The binder covers a largely hydrophobic helical surface of the target, together with a charged loop near its C-terminus. The target is a Streptomycetaceae protein, or possibly one domain of it, annotated as the bifunctional DNA-binding transcriptional regulator/antitoxin component of a YhaV-PrlF toxin-antitoxin module.

Target sequence: MDGLPASVDHDILAHRSIAAIATIRETLGCTVHQAVDAYARRYEELRRDRPGDFRQELRGDRPKDFRPSPEE

Starting binder, a nanobody: QLQLVETGGGLVKPGGSLRLSCVVSGFTFSDYYMAWVRQAPGKELEWVSDIRPSSGSTYYADSVKGRFTISTDNAKNTLYLQMSSLKPEDTAVYYCARARDPGSRIYLYWGQGTQVTVSS

A model of the two together, with the target as the first chain:
Amino acid sequence: MDGLPASVDHDILAHRSIAAIATIRETLGCTVHQAVDAYARRYEELRRDRPGDFRQELRGDRPKDFRPSPEE
Amino acid sequence: QLQLVETGGGLVKPGGSLRLSCVVSGFTFSDYYMAWVRQAPGKELEWVSDIRPSSGSTYYADSVKGRFTISTDNAKNTLYLQMSSLKPEDTAVYYCARARDPGSRIYLYWGQGTQVTVSS
């Protein structure tokens, strides 16, 4: 997607959907649904072109995918 | 075809309670994670809570733990968020979302949102 930060692809590959959508929405100044649509399109592109770069999907009860990344 | 519709938002005084509902249609409400995500004015989207209906496992952001309860009625394909002890900082548009695949937390299906306003 045009002009999006590299962190969007990083979040998509790490299964952090809410973080990716939030960044898209803020960057493009669009609606939540436009951001979700952009996320979905980029997700499918990455799944097709870089399937090996996706991190292993977390199936546990912990909500890792949806916490902000506080570390520095 | 898949639709999520949030209802139950409104104006409430601090300390009050509301229950949000999200009705899912066009798809069977099975082993898909469901979430509530909110956006306060001028703030980023914030995940609030999610649930796996098959196991009943629930998860909450620290900011709402102890005050909000997520639940489902699988027979009615309905997700709920019971909000209690509401604070002005809970003011936001609340969206429900459903995961793309069973066992996944990749939220691709979102409702239009319902406004919650907590104000004196």

Numbering is sequential along each chain and follows no antibody scheme. All structures are models, and the effects on binding are predicted from them rather than measured.

Initially, the binder's framework residues Val37, Leu45, Trp47, Tyr95 and Trp110 cover a patch formed by target Ile18, Ile21, Ala22, Val32 and Val36. The binder's CDR3 loop hydrogen-bonds through its backbone to target Ser17 and rests against target Tyr39, Ala40 and Tyr43. Each step modifies the best design so far, called the parent.

The Arg105Leu variant, changed in CDR3, is predicted to bind more strongly than the starting design. Arginine hydrogen-bonds to the backbone of target Asp61 and Arg62, whereas leucine lies against target Arg62 and Phe66, keeping the backbone bond to Ser17. The binder shifts and sheds some packing elsewhere, so the gain suggests that this loop suits a nonpolar partner. Leu105 is carried forward.

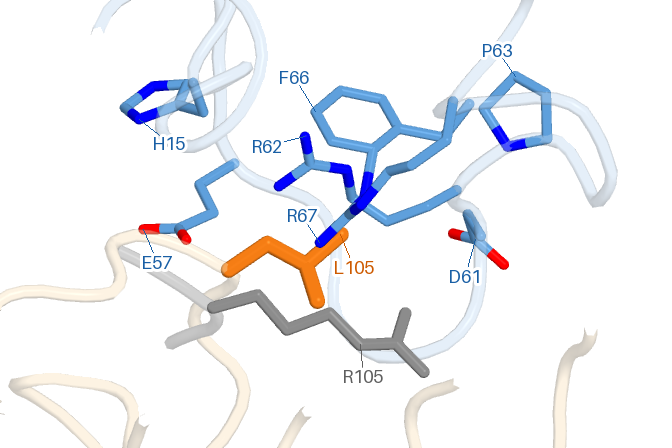
Arg105Leu, with the old side chain gray, the new one orange, and target residues including Asp61, Arg62 and Phe66 blue. These views use one predicted model apiece and draw its polar contacts as dashes; the discussion ignores those that don't recur across predictions.

The Ser57Phe variant shows essentially unchanged predicted binding. This CDR2 serine has no persistent partner, and although phenylalanine reaches target Asp61, a ring against a carboxylate presumably offers little. Ser57 stays.

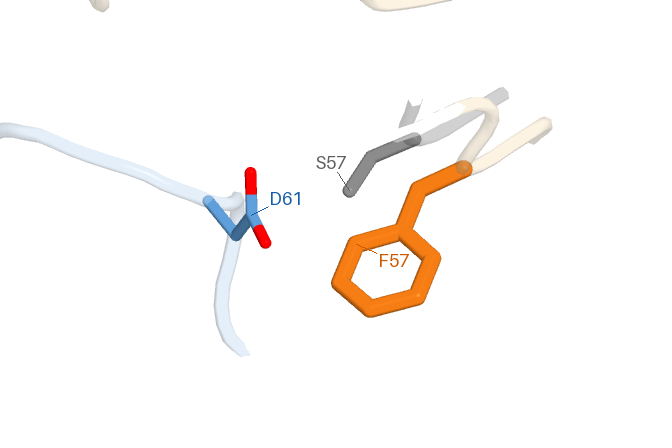
Ser57Phe beside target Asp61.

Together, Ser104Gln and Leu105Phe are expected to make the binder superior to the parent. Position 104 merely trades a glancing contact with target Glu57 for one with His15. Phe105 leaves target Phe66 and lies along Leu58, Arg59, Gly60 and Arg62, while framework packing grows, including binder Trp110 on target Ile18. A flat ring may fit the loop well, but this step does not separate the two changes. Both are kept.

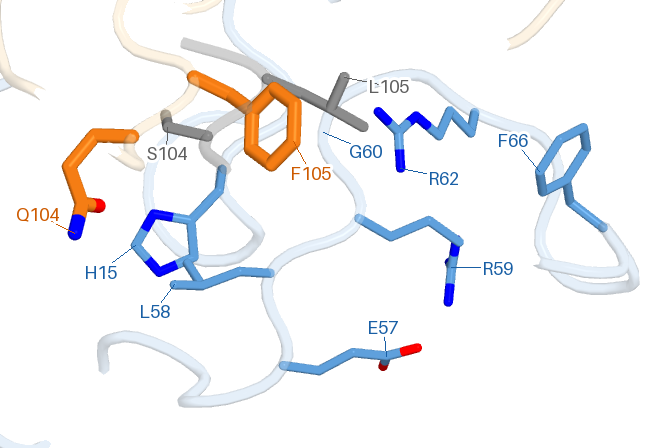
Ser104Gln and Leu105Phe with target His15, Glu57 to Gly60, and Arg62.

Carrying Ile106Lys, the modelled complex appears far less stable than the parent's. The CDR3 isoleucine sits against target Tyr39 and Tyr43, while the lysine variant cannot be placed reliably on the target. The cost of burying a charge beside these rings is a plausible cause, and the change is dropped.

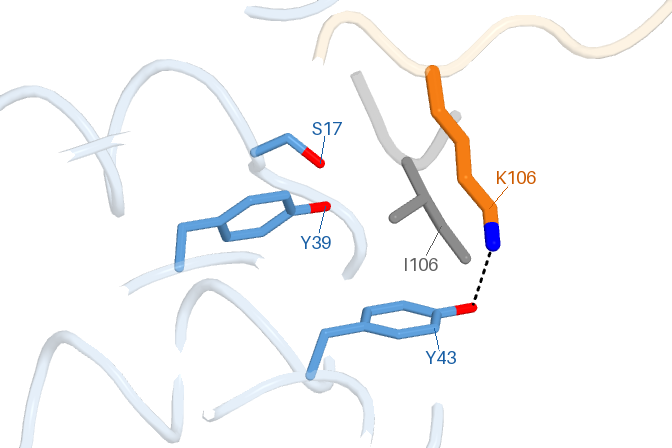
Ile106Lys near target Ser17, Tyr39 and Tyr43.

Ser57Asn is predicted to disfavor complex formation. Neither side chain holds a lasting contact with the target. Binder Trp110 loses its packing on target Ile18, but nothing local explains the result. Serine is retained.

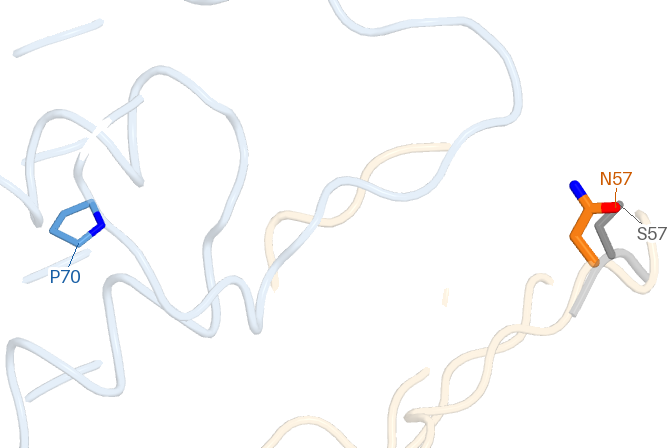
Ser57Asn with target Pro70.

According to the model, Tyr59Ala in CDR2 likely has little effect on binding. Tyrosine touches target Arg62, Phe66 and Pro68, and alanine still meets Arg62 and Phe66. The ring therefore seems dispensable, although with no gain the parent stands.

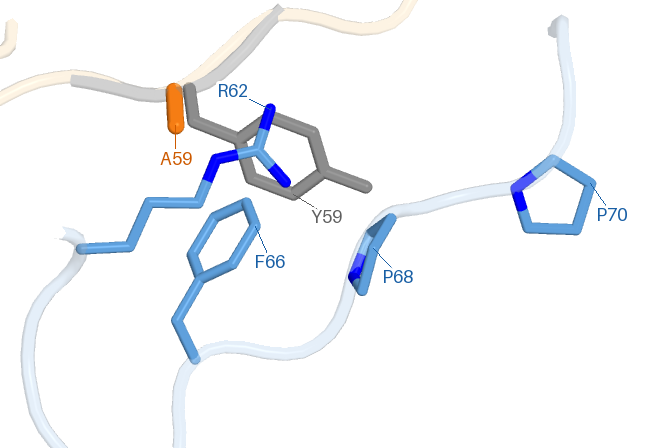
Tyr59Ala facing target Arg62, Phe66 and Pro68.

The variant with Arg100Leu and Gly103Ile, both in CDR3, is predicted to bind much less strongly. Leucine gives up the salt bridge from binder Arg100 to target Glu44 and finds no replacement, while position 103 has no stable contact before or after. The lost charge pair may be responsible, or the loop may need glycine's flexibility. Neither change is kept.

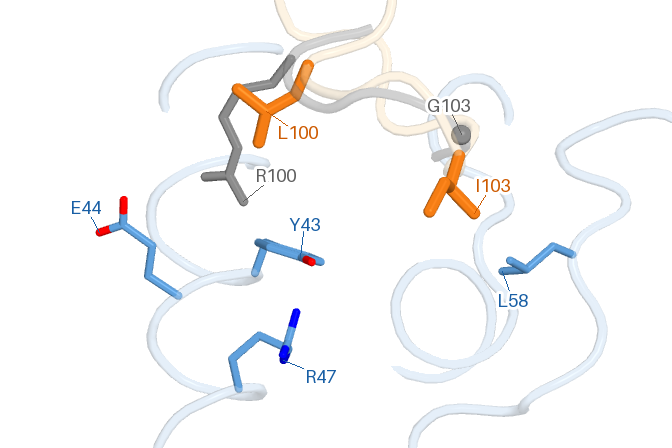
Arg100Leu and Gly103Ile near target Tyr43, Glu44, Arg47 and Leu58.

The variant combining Arg100Ile and Tyr107Arg shows much poorer computed binding. In the parent's CDR3, Arg100 pairs with target Glu44, and Tyr107 covers target Ile18 while its backbone bonds to Ser17. The variant has no dependable bound arrangement. Removing the salt bridge and bringing a charge to a hydrophobic patch could each contribute, and the pair is discarded.

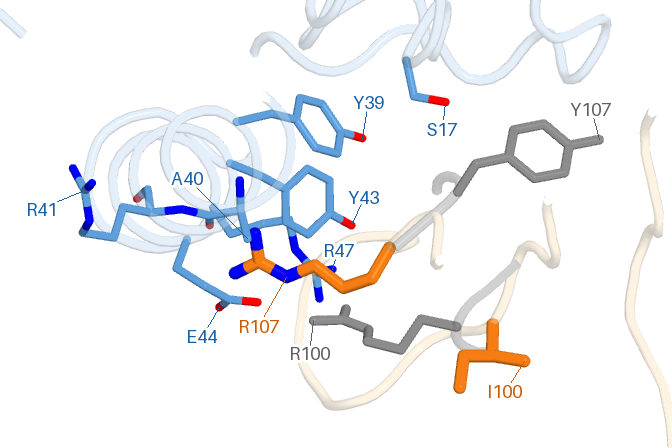
Arg100Ile and Tyr107Arg laid onto the parent's pose, with target Ser17, Tyr39 and Glu44.

In terms of predicted binding, Tyr59Met makes the binder inferior to the parent. Methionine keeps contact with target Arg62 but loses Phe66 and Pro68. Since alanine is tolerated, the missing ring is an unlikely cause, and the long, flexible side chain may simply fit less well. Tyr59 remains.

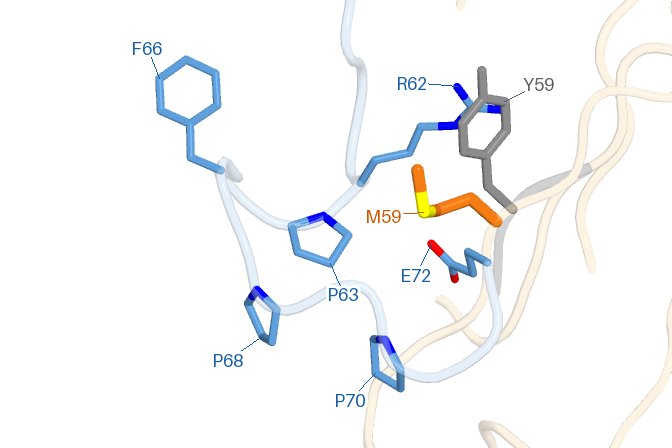
Tyr59Met with target Arg62, Phe66 and Pro68.

With Tyr33Asn in CDR1 and Phe105Trp in CDR3, the modelled complex appears far less stable. Asn33 loses tyrosine's faint contact with target Arg62. Trp105 leaves target Leu58 to Gly60 for Asp61 to Pro63, hydrogen-bonding to the Asp61 backbone. The binder moves, gaining hydrogen bonds through its Arg52 and Arg100 but losing packing through its Leu45, Trp47 and Trp110. The larger ring may displace the framework, though neither change is tested alone. Both are set aside.

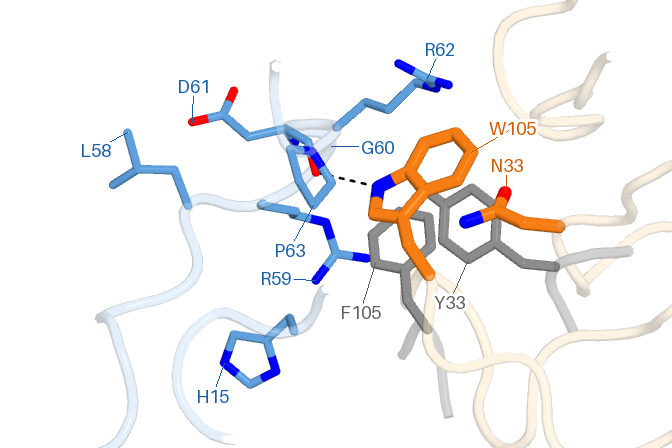
Tyr33Asn and Phe105Trp along target Leu58 to Pro63.

Asp50Glu with Tyr59Ser, both in CDR2, is expected to strongly disfavor complex formation. The salt bridge from binder Asp50 to target Arg62 dwindles to a marginal contact, and Ser59 makes none of tyrosine's contacts. The pose moves, and binder Phe105 loses target Arg59 and Gly60. Side-chain length may matter for the charge pair, but serine could share the cost. The parent is retained.

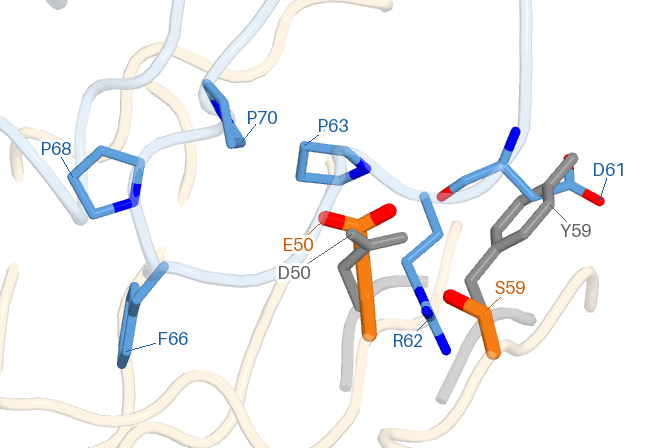
Asp50Glu and Tyr59Ser near target Arg62, Phe66 and Pro68.

By the model's account, Ile106His likely enhances binding. Where isoleucine only packs against target Tyr39 and Tyr43, histidine contacts target Ile12, His15 and Tyr43 and hydrogen-bonds to His15 and Tyr39. Framework contacts with target Arg25 and His33, made by binder Leu45 and Trp110, are lost. Unlike lysine, the compact and often neutral imidazole can plausibly fill this site while satisfying its polar groups. His106 joins the parent.

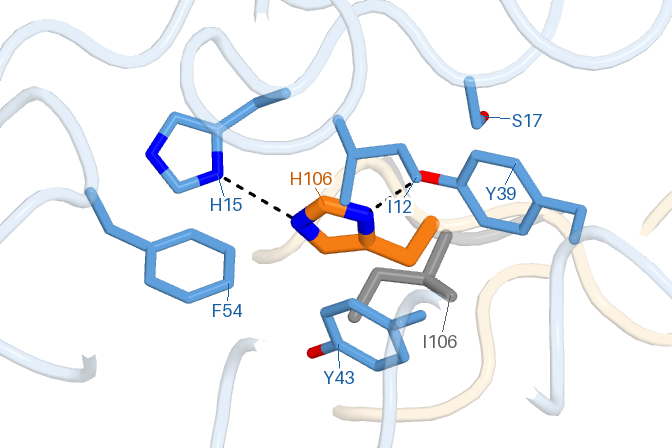
Ile106His among target Ile12, His15, Tyr39 and Tyr43.

The Tyr33Arg variant is predicted to bind less strongly. Tyrosine only grazes target Arg62, whereas arginine forms a salt bridge with target Asp61 and hydrogen-bonds to its backbone. Binder Arg52 also pairs with that aspartate. However, binder Asp50 loses its salt bridge to target Arg62, and binder Trp47 exchanges target Asp61 and Arg62 for Phe66. The new contacts seem to displace more useful ones, and Tyr33 stays.

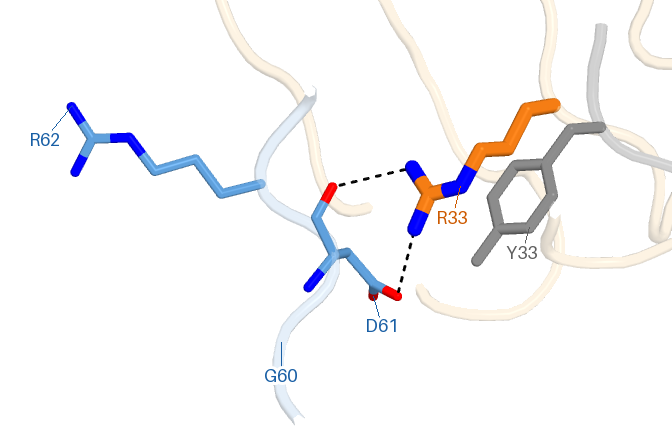
Tyr33Arg beside target Gly60, Asp61 and Arg62.

The Phe105Asn variant shows far poorer predicted binding. Asparagine keeps the backbone bond to target Ser17 but abandons the ring's contacts, touching target His15 and Pro63 and bonding to the His15 backbone. Binder Trp47 also loses target Asp61 to Pro63, suggesting that phenylalanine helps hold the loop against the framework. The change is dropped.

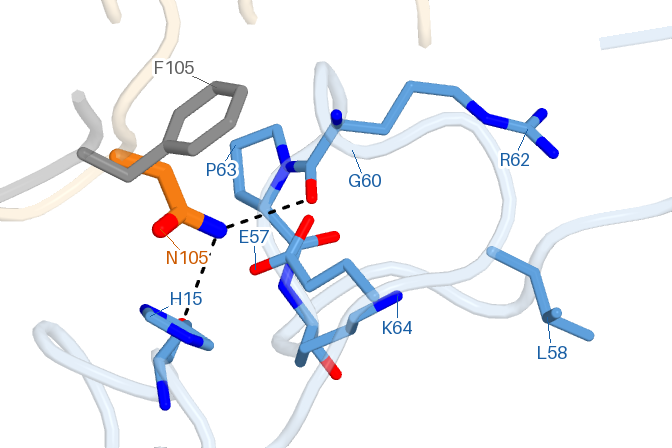
Phe105Asn with target His15, Leu58, Arg62 and Pro63.

Phe105Glu presumably makes the binder inferior to the parent in modelled binding. Only the backbone bond to target Ser17 survives at this position, the binder shifts, and its Trp47 again loses target Asp61 to Pro63. Despite the loop's arginines, a negative charge seems no substitute for nonpolar packing. Phe105 is retained.

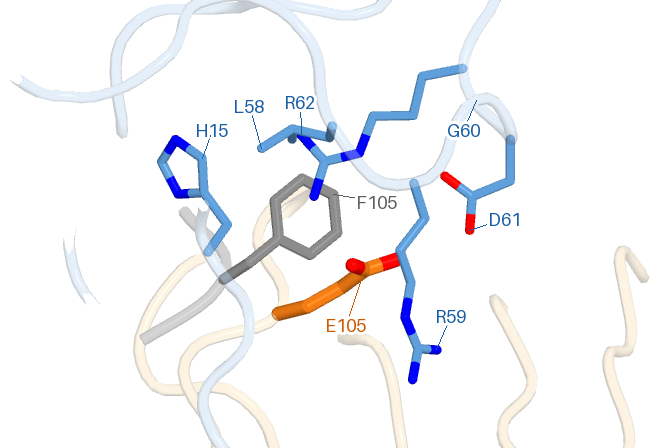
Phe105Glu near target Leu58 to Arg62.

Carrying Tyr107His, the computed complex appears much less stable than the parent's. Tyrosine rests on target Ile18 and bonds through its backbone to Ser17, while the variant yields no trustworthy placement. The smaller, more polar ring may cover that isoleucine poorly. Tyr107 is kept.

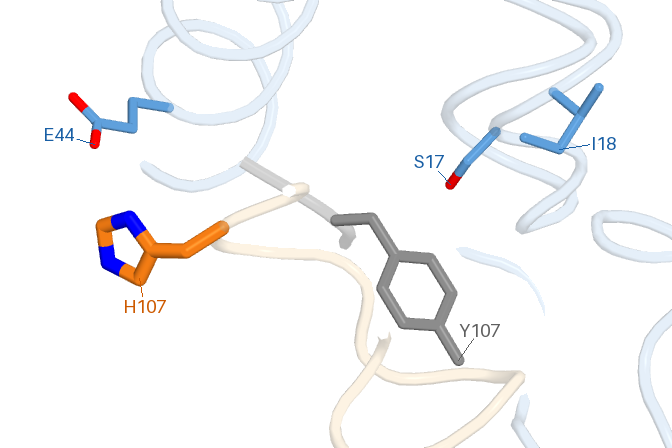
Tyr107His with target Ser17, Ile18 and Glu44.

The model indicates that Tyr59Trp likely diminishes binding. In this parent, tyrosine leans on target Arg62, but tryptophan finds no consistent partner. The pose shifts, and binder Trp47 loses target Asp61 and Pro63. The indole may be too bulky here and is not adopted.

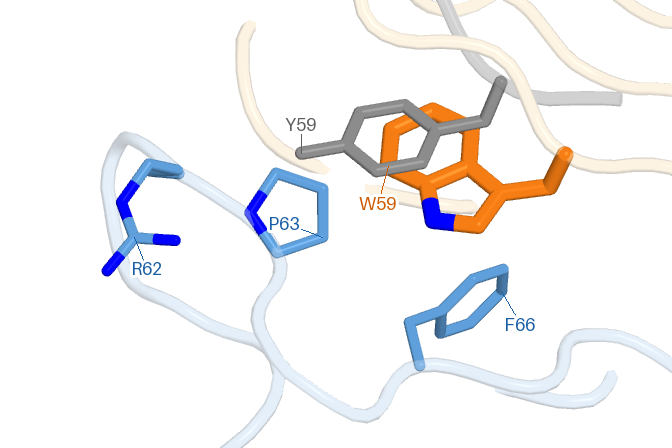
Tyr59Trp facing target Arg62, Pro63 and Phe66.

The best design overall carries Ser104Gln, Arg105Phe and Ile106His. It is predicted to bind far better than the starting nanobody, and its interface is modelled with confidence.

Final sequence: QLQLVETGGGLVKPGGSLRLSCVVSGFTFSDYYMAWVRQAPGKELEWVSDIRPSSGSTYYADSVKGRFTISTDNAKNTLYLQMSSLKPEDTAVYYCARARDPGQFHYLYWGQGTQVTVSS

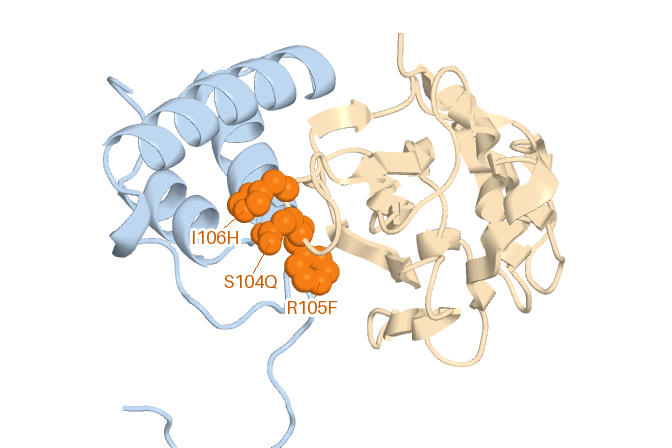
The final complex, with the target pale blue, the binder pale orange and the changed side chains as orange spheres.

The predictions favor a binder that covers the target's helical patch with hydrophobic framework residues at 37, 45, 47, 95 and 110, and anchors CDR3 to target Ser17 through the backbone of positions 105 and 107. Position 105 prefers a nonpolar side chain against the target loop, with phenylalanine in the best design. Position 106 prefers histidine, which both packs and hydrogen-bonds near target His15 and Tyr39, and position 107 is best left as tyrosine over target Ile18. The salt bridges from binder Asp50 to target Arg62 and from binder Arg100 to target Glu44 seem worth preserving, although each of these binder residues is replaced only alongside another change.

The predictions argue against arginine, asparagine or glutamate at binder position 105, lysine at 106, histidine at 107, methionine or tryptophan at 59, and asparagine at 57. Extra contacts with target Asp61 from binder positions 33 or 57 bring no expected gain, and changes that pull binder Trp47 off that aspartate consistently fare worse.